# Mutating a nanobody against a bacterial DUF4286 protein

The target, a bacterial DUF4286 domain-containing protein: MNLYEIWVDLAPGAKDRELISAIQNWLDHHVQNQTIETYRISRRKFGFGFAPLGEFHITIETSDLAQLDAAFSLTATRTGDVEHLHREVYSRVTNYHAALYRDFPDPQDMR

The starting nanobody: QVQLQESGGGLVQAGGSLRLSCAASGNILSMLFLGWYRQAPGKEREFVAAIDLFRFTKYADSVKGRFTISRDNAKNTVYLQMNSLKPEDTAVYYCASGDGEYWGQGTQVTVSS

Computed backbone of the complex, before any changes:
């Protein structure tokens, strides 16, 4: 499983429930088109360390890199619907950080 | 594997504009996080701007308001539009993926006073 991990803060003046709805609209579209397997949205309860971890955490799961490429291609080739859904998210967030993780140990190494 | 090819560098007068291009090819990982770094003679390489797959952007404070990063997903190409150029912007500009795991060969930008 590939895990596209996103951390964001709520933008000044934005509403937390409107942000969550926007994320759901955006990522539900990807689930319906099978360009991602699933996603999870969580909100920070408590933190430790000095990393600038955002208040909201989104995990996007794809089965392989081909599925992630399909999500990228859907974003690239849609000029209206996907861009509008995405804009509704990025207008409400700041302090964006992202990284791609994979399952570990690798399935091949578990033999 | 991953290939990054910069273009668009050159000589420009202070106050002028220049647009750099970076064509990315290879696996999807090379195209998830694309950005620009620069290195002036005798200085450390420094971050300039980055853009992710979903077009979220980041900028170094020194270039905010003057530089704009964008991407053309159909061409797998990232652009750096540099406006209001200053002599201190003179550097070799590198296209990079991720946190700098892959680098292009660099393109020279020289800003004359």
């Amino acid at each position: 499983m590939n895990l596209y991990e996103i951390w964001v803060d709520l933008a000044p003046g934005a509403k937390d429930r409107e942000l969550i709805s926007a994320i759901q609209n955006w990522l539900d579209h990807h689930v319906q088109n099978q360009t991602i397997e699933t996603y999870r949205i969580s909100r920070r309860k408590f933190g430790f360390g000095f990393a600038p971890l955002g208040e909201f955490h989104i995990t996007i799961e794809t089965s392989d890199l081909a599925q992630l490429d399909a999500a990228f291609s859907l974003t690239a080739t849609r000029t209206g619907d996907v861009e509008h859904l995405h804009r509704e998210v990025y207008s409400r967030v700041t302090n964006y950080h992202a990284a791609l993780y994979r399952d570990f140990p690798d399935p091949q190494d578990m033999r | 594997q991953v290939q990054l090819q910069e273009s668009g560098g050159g000589l420009v007068q202070a106050g002028g504009s220049l647009r750099l291009s970076c064509a990315a090819s290879g696996n999807i990982l090379s195209m998830l996080f694309l950005g620009w770094y620069r290195q002036a003679p005798g200085k450390e390489r420094e971050f300039v701007a980055a853009i992710d797959l979903f077009r979220f952007t980041k900028y170094a404070d020194s270039v905010k308001g003057r530089f704009t990063i964008s991407r053309d997903n159909a061409k797998n190409t990232v652009y750096l539009q540099m406006n209001s150029l200053k002599p201190e912007d003179t550097a070799v500009y590198y296209c990079a993926s991720g946190d700098g795991e892959y680098w292009g060969q660099g393109t020279q930008v020289t800003v004359s006073s």

The target's site combines helix residues, including Trp26, Leu68, Phe72, Glu83, His86 and Tyr90, with strand residues Tyr4 and His97 to Leu100 and loop residues Asn95 and Tyr96. The binder approaches mainly through its CDR1 and CDR2 loops.

Every structure and binding outcome here is computed, with no measurement behind it. Each variant is built on, and compared with, the best design so far, called the template. Mutations are always in the binder, and numbering is sequential along each chain rather than by an antibody scheme.

## p.Phe56Leu

Phe56, in CDR2, rests against target His86, Tyr90 and Tyr96. Does p.Phe56Leu weaken or strengthen the association?

Prediction: It weakens it. No reliable bound arrangement emerges. Leucine is hydrophobic, but probably cannot replace a flat ring among aromatic neighbors.

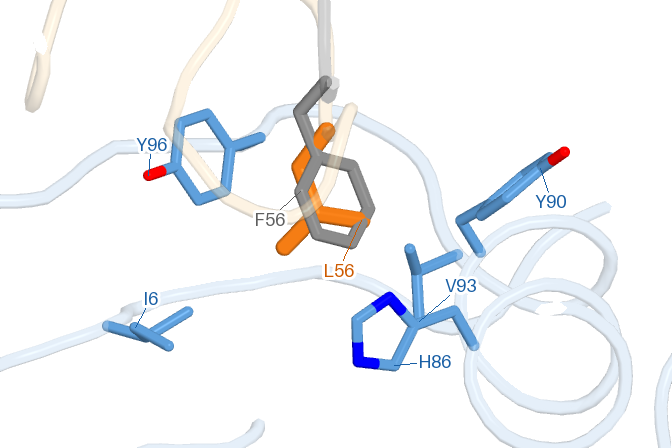
p.Phe56Leu near target His86, Tyr90 and Tyr96, with the old side chain gray, the new one orange and target residues blue. In every panel, a dashed line is a polar contact in that particular model; a bond that most other predictions lack is treated as absent in the text.

## p.Phe56Lys

p.Phe56Lys puts a flexible, charged chain among those same target rings. Does this variant at least match the template?

Prediction: No, it falls far short. Its placement is again uncertain. Losing the ring and partly burying a charge is likely costlier than losing the ring alone.

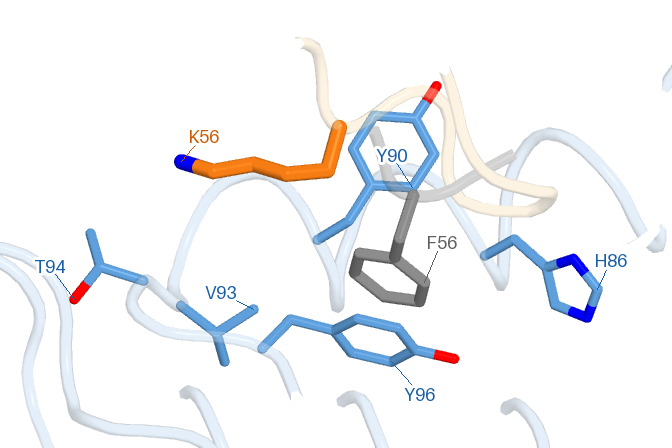
p.Phe56Lys beside target His86, Tyr90 and Tyr96.

## p.Ile28Leu + p.Phe54Trp

Ile28, in CDR1, touches target Asp69 and Phe72. Phe54, in CDR2, meets target Tyr4, Trp26 and His86, with a backbone hydrogen bond to the last. Does this pair make a better or a worse binder?

Prediction: A better binder, and the new template. Leu28 lies against target Leu65, Leu68 and Asp69. Trp54 keeps target Tyr4, Trp26 and the hydrogen bond, and reaches His30, Ile60 and Ala71. The larger ring plausibly fills the pocket more completely, though either mutation could be responsible.

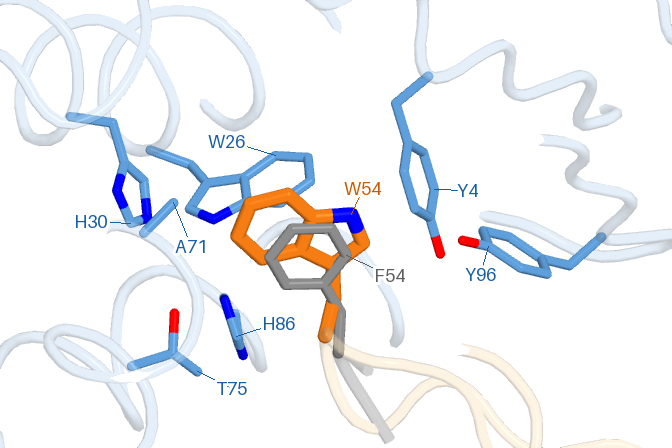
p.Phe54Trp among target Tyr4, Trp26, His30, Ala71 and His86.

## p.Leu53Met

Leu53, in CDR2, sits against target Leu68 and Phe72. Does p.Leu53Met compromise binding?

Prediction: No, it improves it, and Met53 is carried forward. Methionine touches only target Phe72, which binder Leu32 and Trp54 now also reach while framework Arg71 and Asn73 let go. Binder Leu29 picks up target Leu65. A flexible side chain may let the loops settle more closely around Phe72.

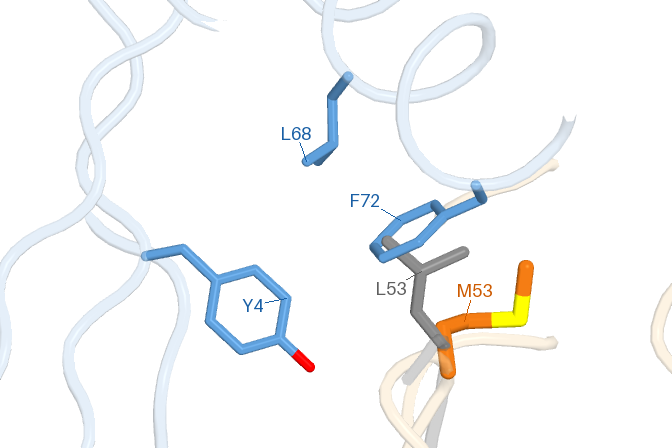
p.Leu53Met near target Tyr4, Leu68 and Phe72.

## p.Trp54Phe + p.Arg55Gly

Trp54 occupies the pocket around target Tyr4 and Trp26. Its neighbor Arg55 forms a salt bridge with target Glu83 and leans on Tyr90. How does a variant with phenylalanine and glycine here bind?

Prediction: More weakly than the template. Phe54 retains target Tyr4, Trp26 and the backbone bond to His86, but loses His30, Ile60, Ala71 and Phe72. Gly55 only grazes target His86. Reduced packing and the missing salt bridge could each contribute.

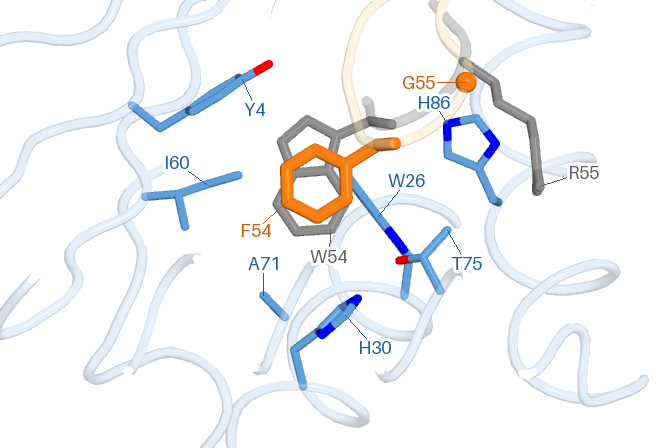
p.Trp54Phe + p.Arg55Gly, with target Tyr4, Trp26, His30, Ile60 and His86.

## p.Lys58Leu

Lys58, in CDR2, hydrogen-bonds to target His97. Does p.Lys58Leu weaken or strengthen the association?

Prediction: It strengthens it, and Leu58 joins the template. Leucine nestles against target Asn95 and His97. A hydrogen bond that competes with water may be worth less here than compact nonpolar packing.

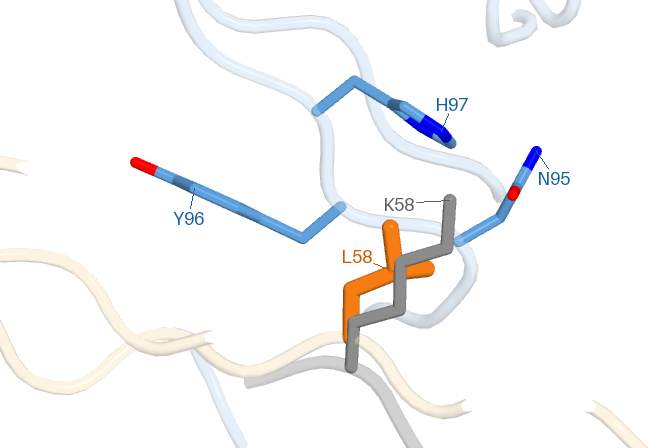
p.Lys58Leu alongside target Asn95, Tyr96 and His97.

## p.Trp54Met

In this template, Trp54 contacts target Tyr4, Trp26, Ile60, Phe72 and His86. Does p.Trp54Met hold up to the template's standard?

Prediction: No, it falls well below it. The complex cannot be modelled with confidence. Both phenylalanine and tryptophan settle into this pocket, suggesting that it needs a broad, rigid ring that methionine lacks.

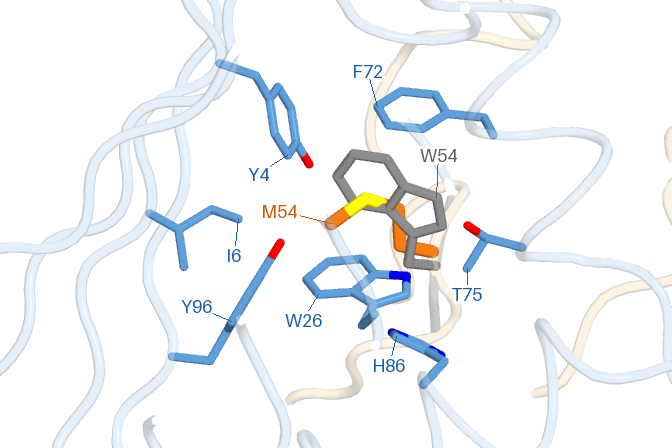
p.Trp54Met amid target Tyr4, Trp26, Phe72 and His86.

## p.Asp52Tyr + p.Met53Leu

Asp52, in CDR2, hydrogen-bonds to target Tyr4 and Tyr96, while Met53 touches target Phe72. Do tyrosine and leucine here make the binder better or worse?

Prediction: Much worse, with no dependable binding geometry. Earlier templates accommodate Leu53, so suspicion falls mainly on bulky Tyr52 replacing a small hydrogen-bond acceptor, although this pair cannot separate the effects.

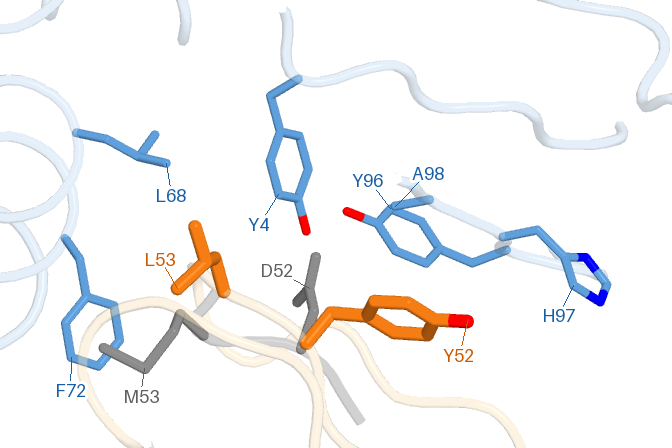
p.Asp52Tyr + p.Met53Leu near target Tyr4, Leu68, Phe72 and Tyr96.

## p.Asp52Pro + p.Leu58Tyr

This variant puts proline in place of Asp52, the partner of target Tyr4 and Tyr96, and tyrosine in place of Leu58, which lies on target Asn95 and His97. Is binding compromised?

Prediction: Yes, severely. The binder finds no convincing position. Proline cannot reproduce aspartate's hydrogen bonds and may distort the loop, while the effect of Tyr58 alone is unknown.

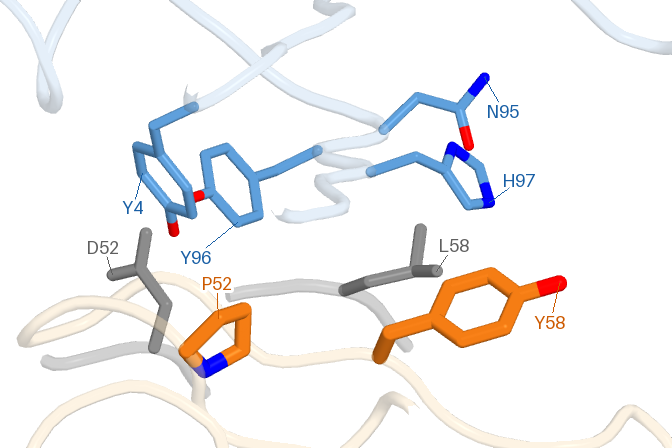
p.Asp52Pro + p.Leu58Tyr with target Tyr4, Asn95, Tyr96 and His97.

## p.Leu32Glu + p.Phe33Tyr

In CDR1, Leu32 touches target Phe72 and Leu100, and Phe33 covers target Tyr4, Ala98 and Ala99. How does the variant with glutamate and tyrosine compare?

Prediction: It binds far more weakly. No trustworthy complex appears. A charge and a hydroxyl both enter a largely nonpolar patch, where shedding water is probably costly, but neither can be singled out.

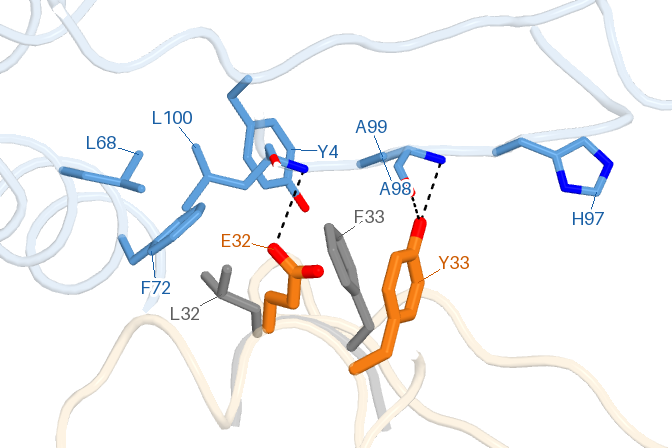
p.Leu32Glu + p.Phe33Tyr facing target Tyr4, Phe72, Ala98, Ala99 and Leu100.

## p.Asp52Met

p.Asp52Met changes only the residue that hydrogen-bonds to target Tyr4 and Tyr96. Does it weaken or strengthen the association?

Prediction: It weakens it greatly, leaving the binding mode unresolved. Changing Asp52 is thus enough on its own, probably because methionine is a poor partner for the tyrosine hydroxyls.

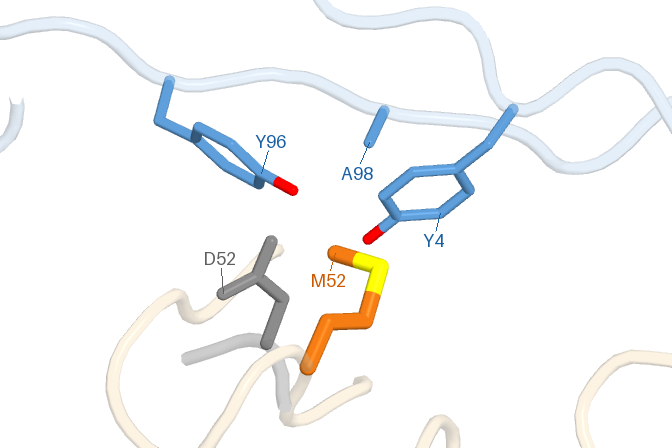
p.Asp52Met beside target Tyr4, Tyr96 and Ala98.

## p.Phe33Pro

Phe33 spans target strand residues Tyr4, Ala98 and Ala99. Is p.Phe33Pro at least as good as the template?

Prediction: No, it misses by a wide margin. Pro33 makes no persistent contact and the binder shifts. Its Ser30 and Met31 engage target Asp69, while its Leu28 loses target Leu68, Asp69 and Phe72. Proline likely both removes packing surface and reshapes CDR1.

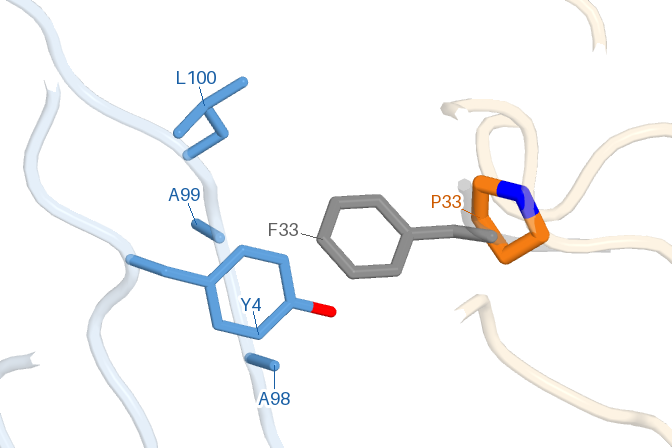
p.Phe33Pro opposite target Tyr4, Ala98, Ala99 and Leu100.

## p.Phe33Ile

p.Phe33Ile offers the same target strands a branched hydrophobic side chain instead of a ring. Is this a better or a worse binder?

Prediction: A worse binder. Ile33 reaches only target Ala98, and binder Leu28 loses target Phe72, though Trp54 gains a hydrogen bond to the backbone of target Ala71. Isoleucine seems too short to span the patch.

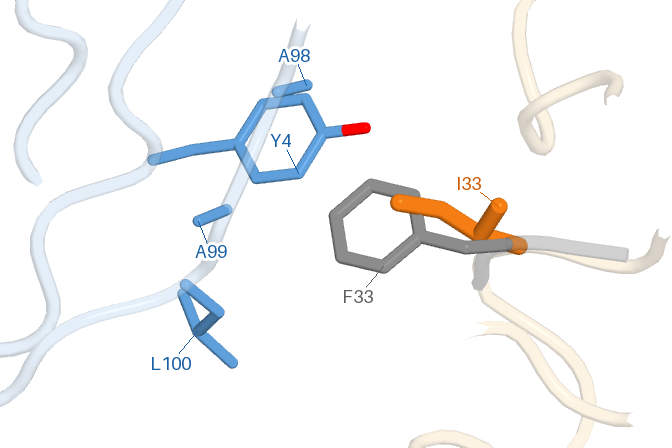
p.Phe33Ile near target Tyr4, Ala98 and Ala99.

## p.Phe33Val

p.Phe33Val places a smaller branched residue over target Tyr4, Ala98 and Ala99. Does it compromise binding?

Prediction: Yes, it does. Val33 holds no lasting contact, and binder Leu28 and Leu58 lose target Leu68 and His97, respectively. Hydrophobicity without reach appears insufficient.

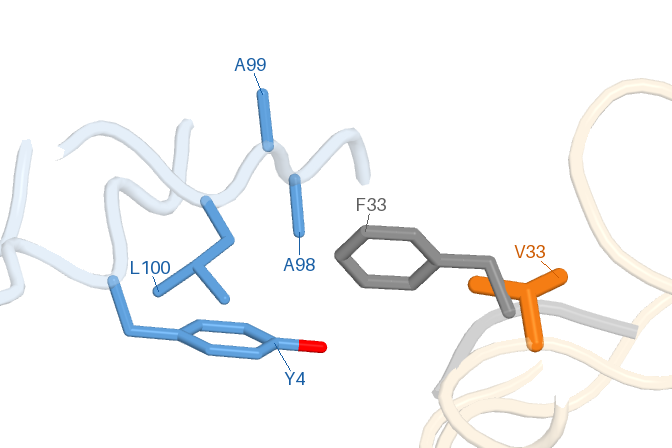
p.Phe33Val across from target Tyr4, Ala98 and Ala99.

## p.Asp52Trp

p.Asp52Trp swaps the carboxylate bonded to target Tyr4 and Tyr96 for a large aromatic ring. How does this variant bind?

Prediction: Far more weakly than the template, with no well-defined pose. Like the other replacements here, tryptophan gives up the carboxylate's hydrogen bonds, and it may also crowd the tyrosines.

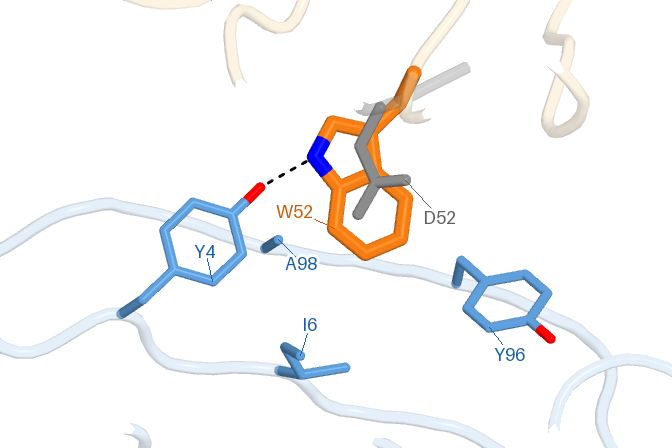
p.Asp52Trp next to target Tyr4, Ile6, Tyr96 and Ala98.

## p.Leu32Ile

Leu32 contacts target Phe72 and Leu100. Does p.Leu32Ile, which moves the side chain's branch point, weaken or strengthen the association?

Prediction: It strengthens it, and Ile32 is kept. Isoleucine retains target Phe72 and trades Leu100 for Tyr4. Binder Leu28 loses target Leu68, and Trp54 loses its backbone bond to target His86. A better nonpolar fit is possible, but the contacts do not clearly explain the gain.

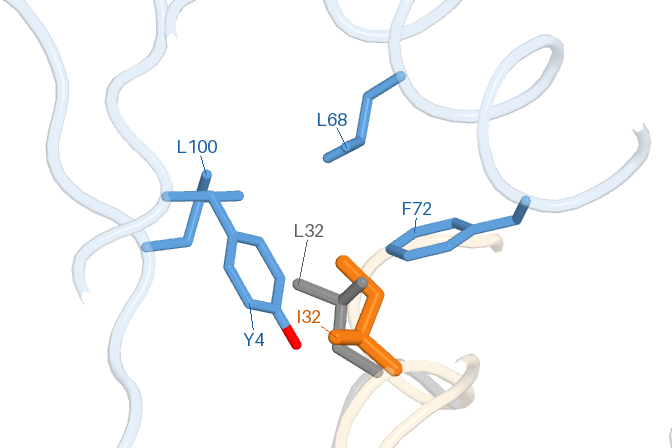
p.Leu32Ile among target Tyr4, Leu68, Phe72 and Leu100.

## The resulting design

The best design overall carries p.Ile28Leu + p.Leu32Ile + p.Leu53Met + p.Phe54Trp + p.Lys58Leu. It is predicted to bind far better than the starting nanobody, with moderate confidence in the modelled interface.

Its sequence: QVQLQESGGGLVQAGGSLRLSCAASGNLLSMIFLGWYRQAPGKEREFVAAIDMWRFTLYADSVKGRFTISRDNAKNTVYLQMNSLKPEDTAVYYCASGDGEYWGQGTQVTVSS

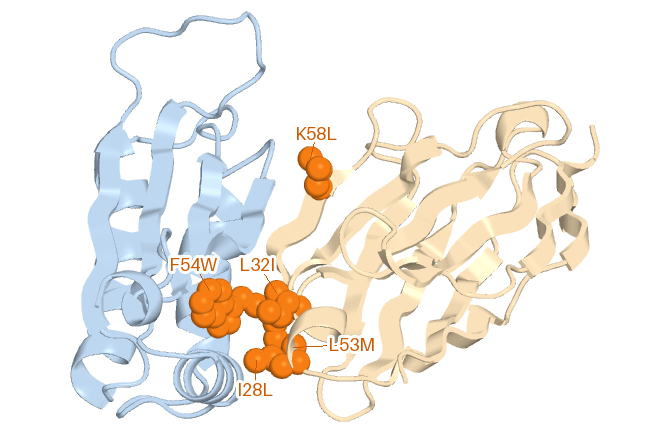
The final complex, with the target pale blue, the binder pale orange and side chains that differ from the start as orange spheres.

## What this target wants from a binder

The predictions favor aromatic side chains at binder positions 33, 54 and 56: phenylalanine over target Tyr4, Ala98 and Ala99, tryptophan in the pocket by target Trp26 and Ile60, and phenylalanine against target Tyr90 and Tyr96. Among these rings, they favor a small hydrogen-bond acceptor, binder Asp52, paired with target Tyr4 and Tyr96.

Around that core, they favor nonpolar packing, with binder Ile32 and Met53 on target Phe72, and binder Leu58 on target Asn95 and His97. Binder Leu28 on target Leu65 and binder Arg55's salt bridge to target Glu83 also feature in the final model, though neither is tested alone.

The changes to avoid, by these predictions, are replacing the binder's three rings with nonaromatic residues, putting proline at 33 or lysine at 56, and exchanging Asp52 for something bulky or nonpolar. Added polarity at binder positions 32 and 33 also looks unfavorable, at least in combination.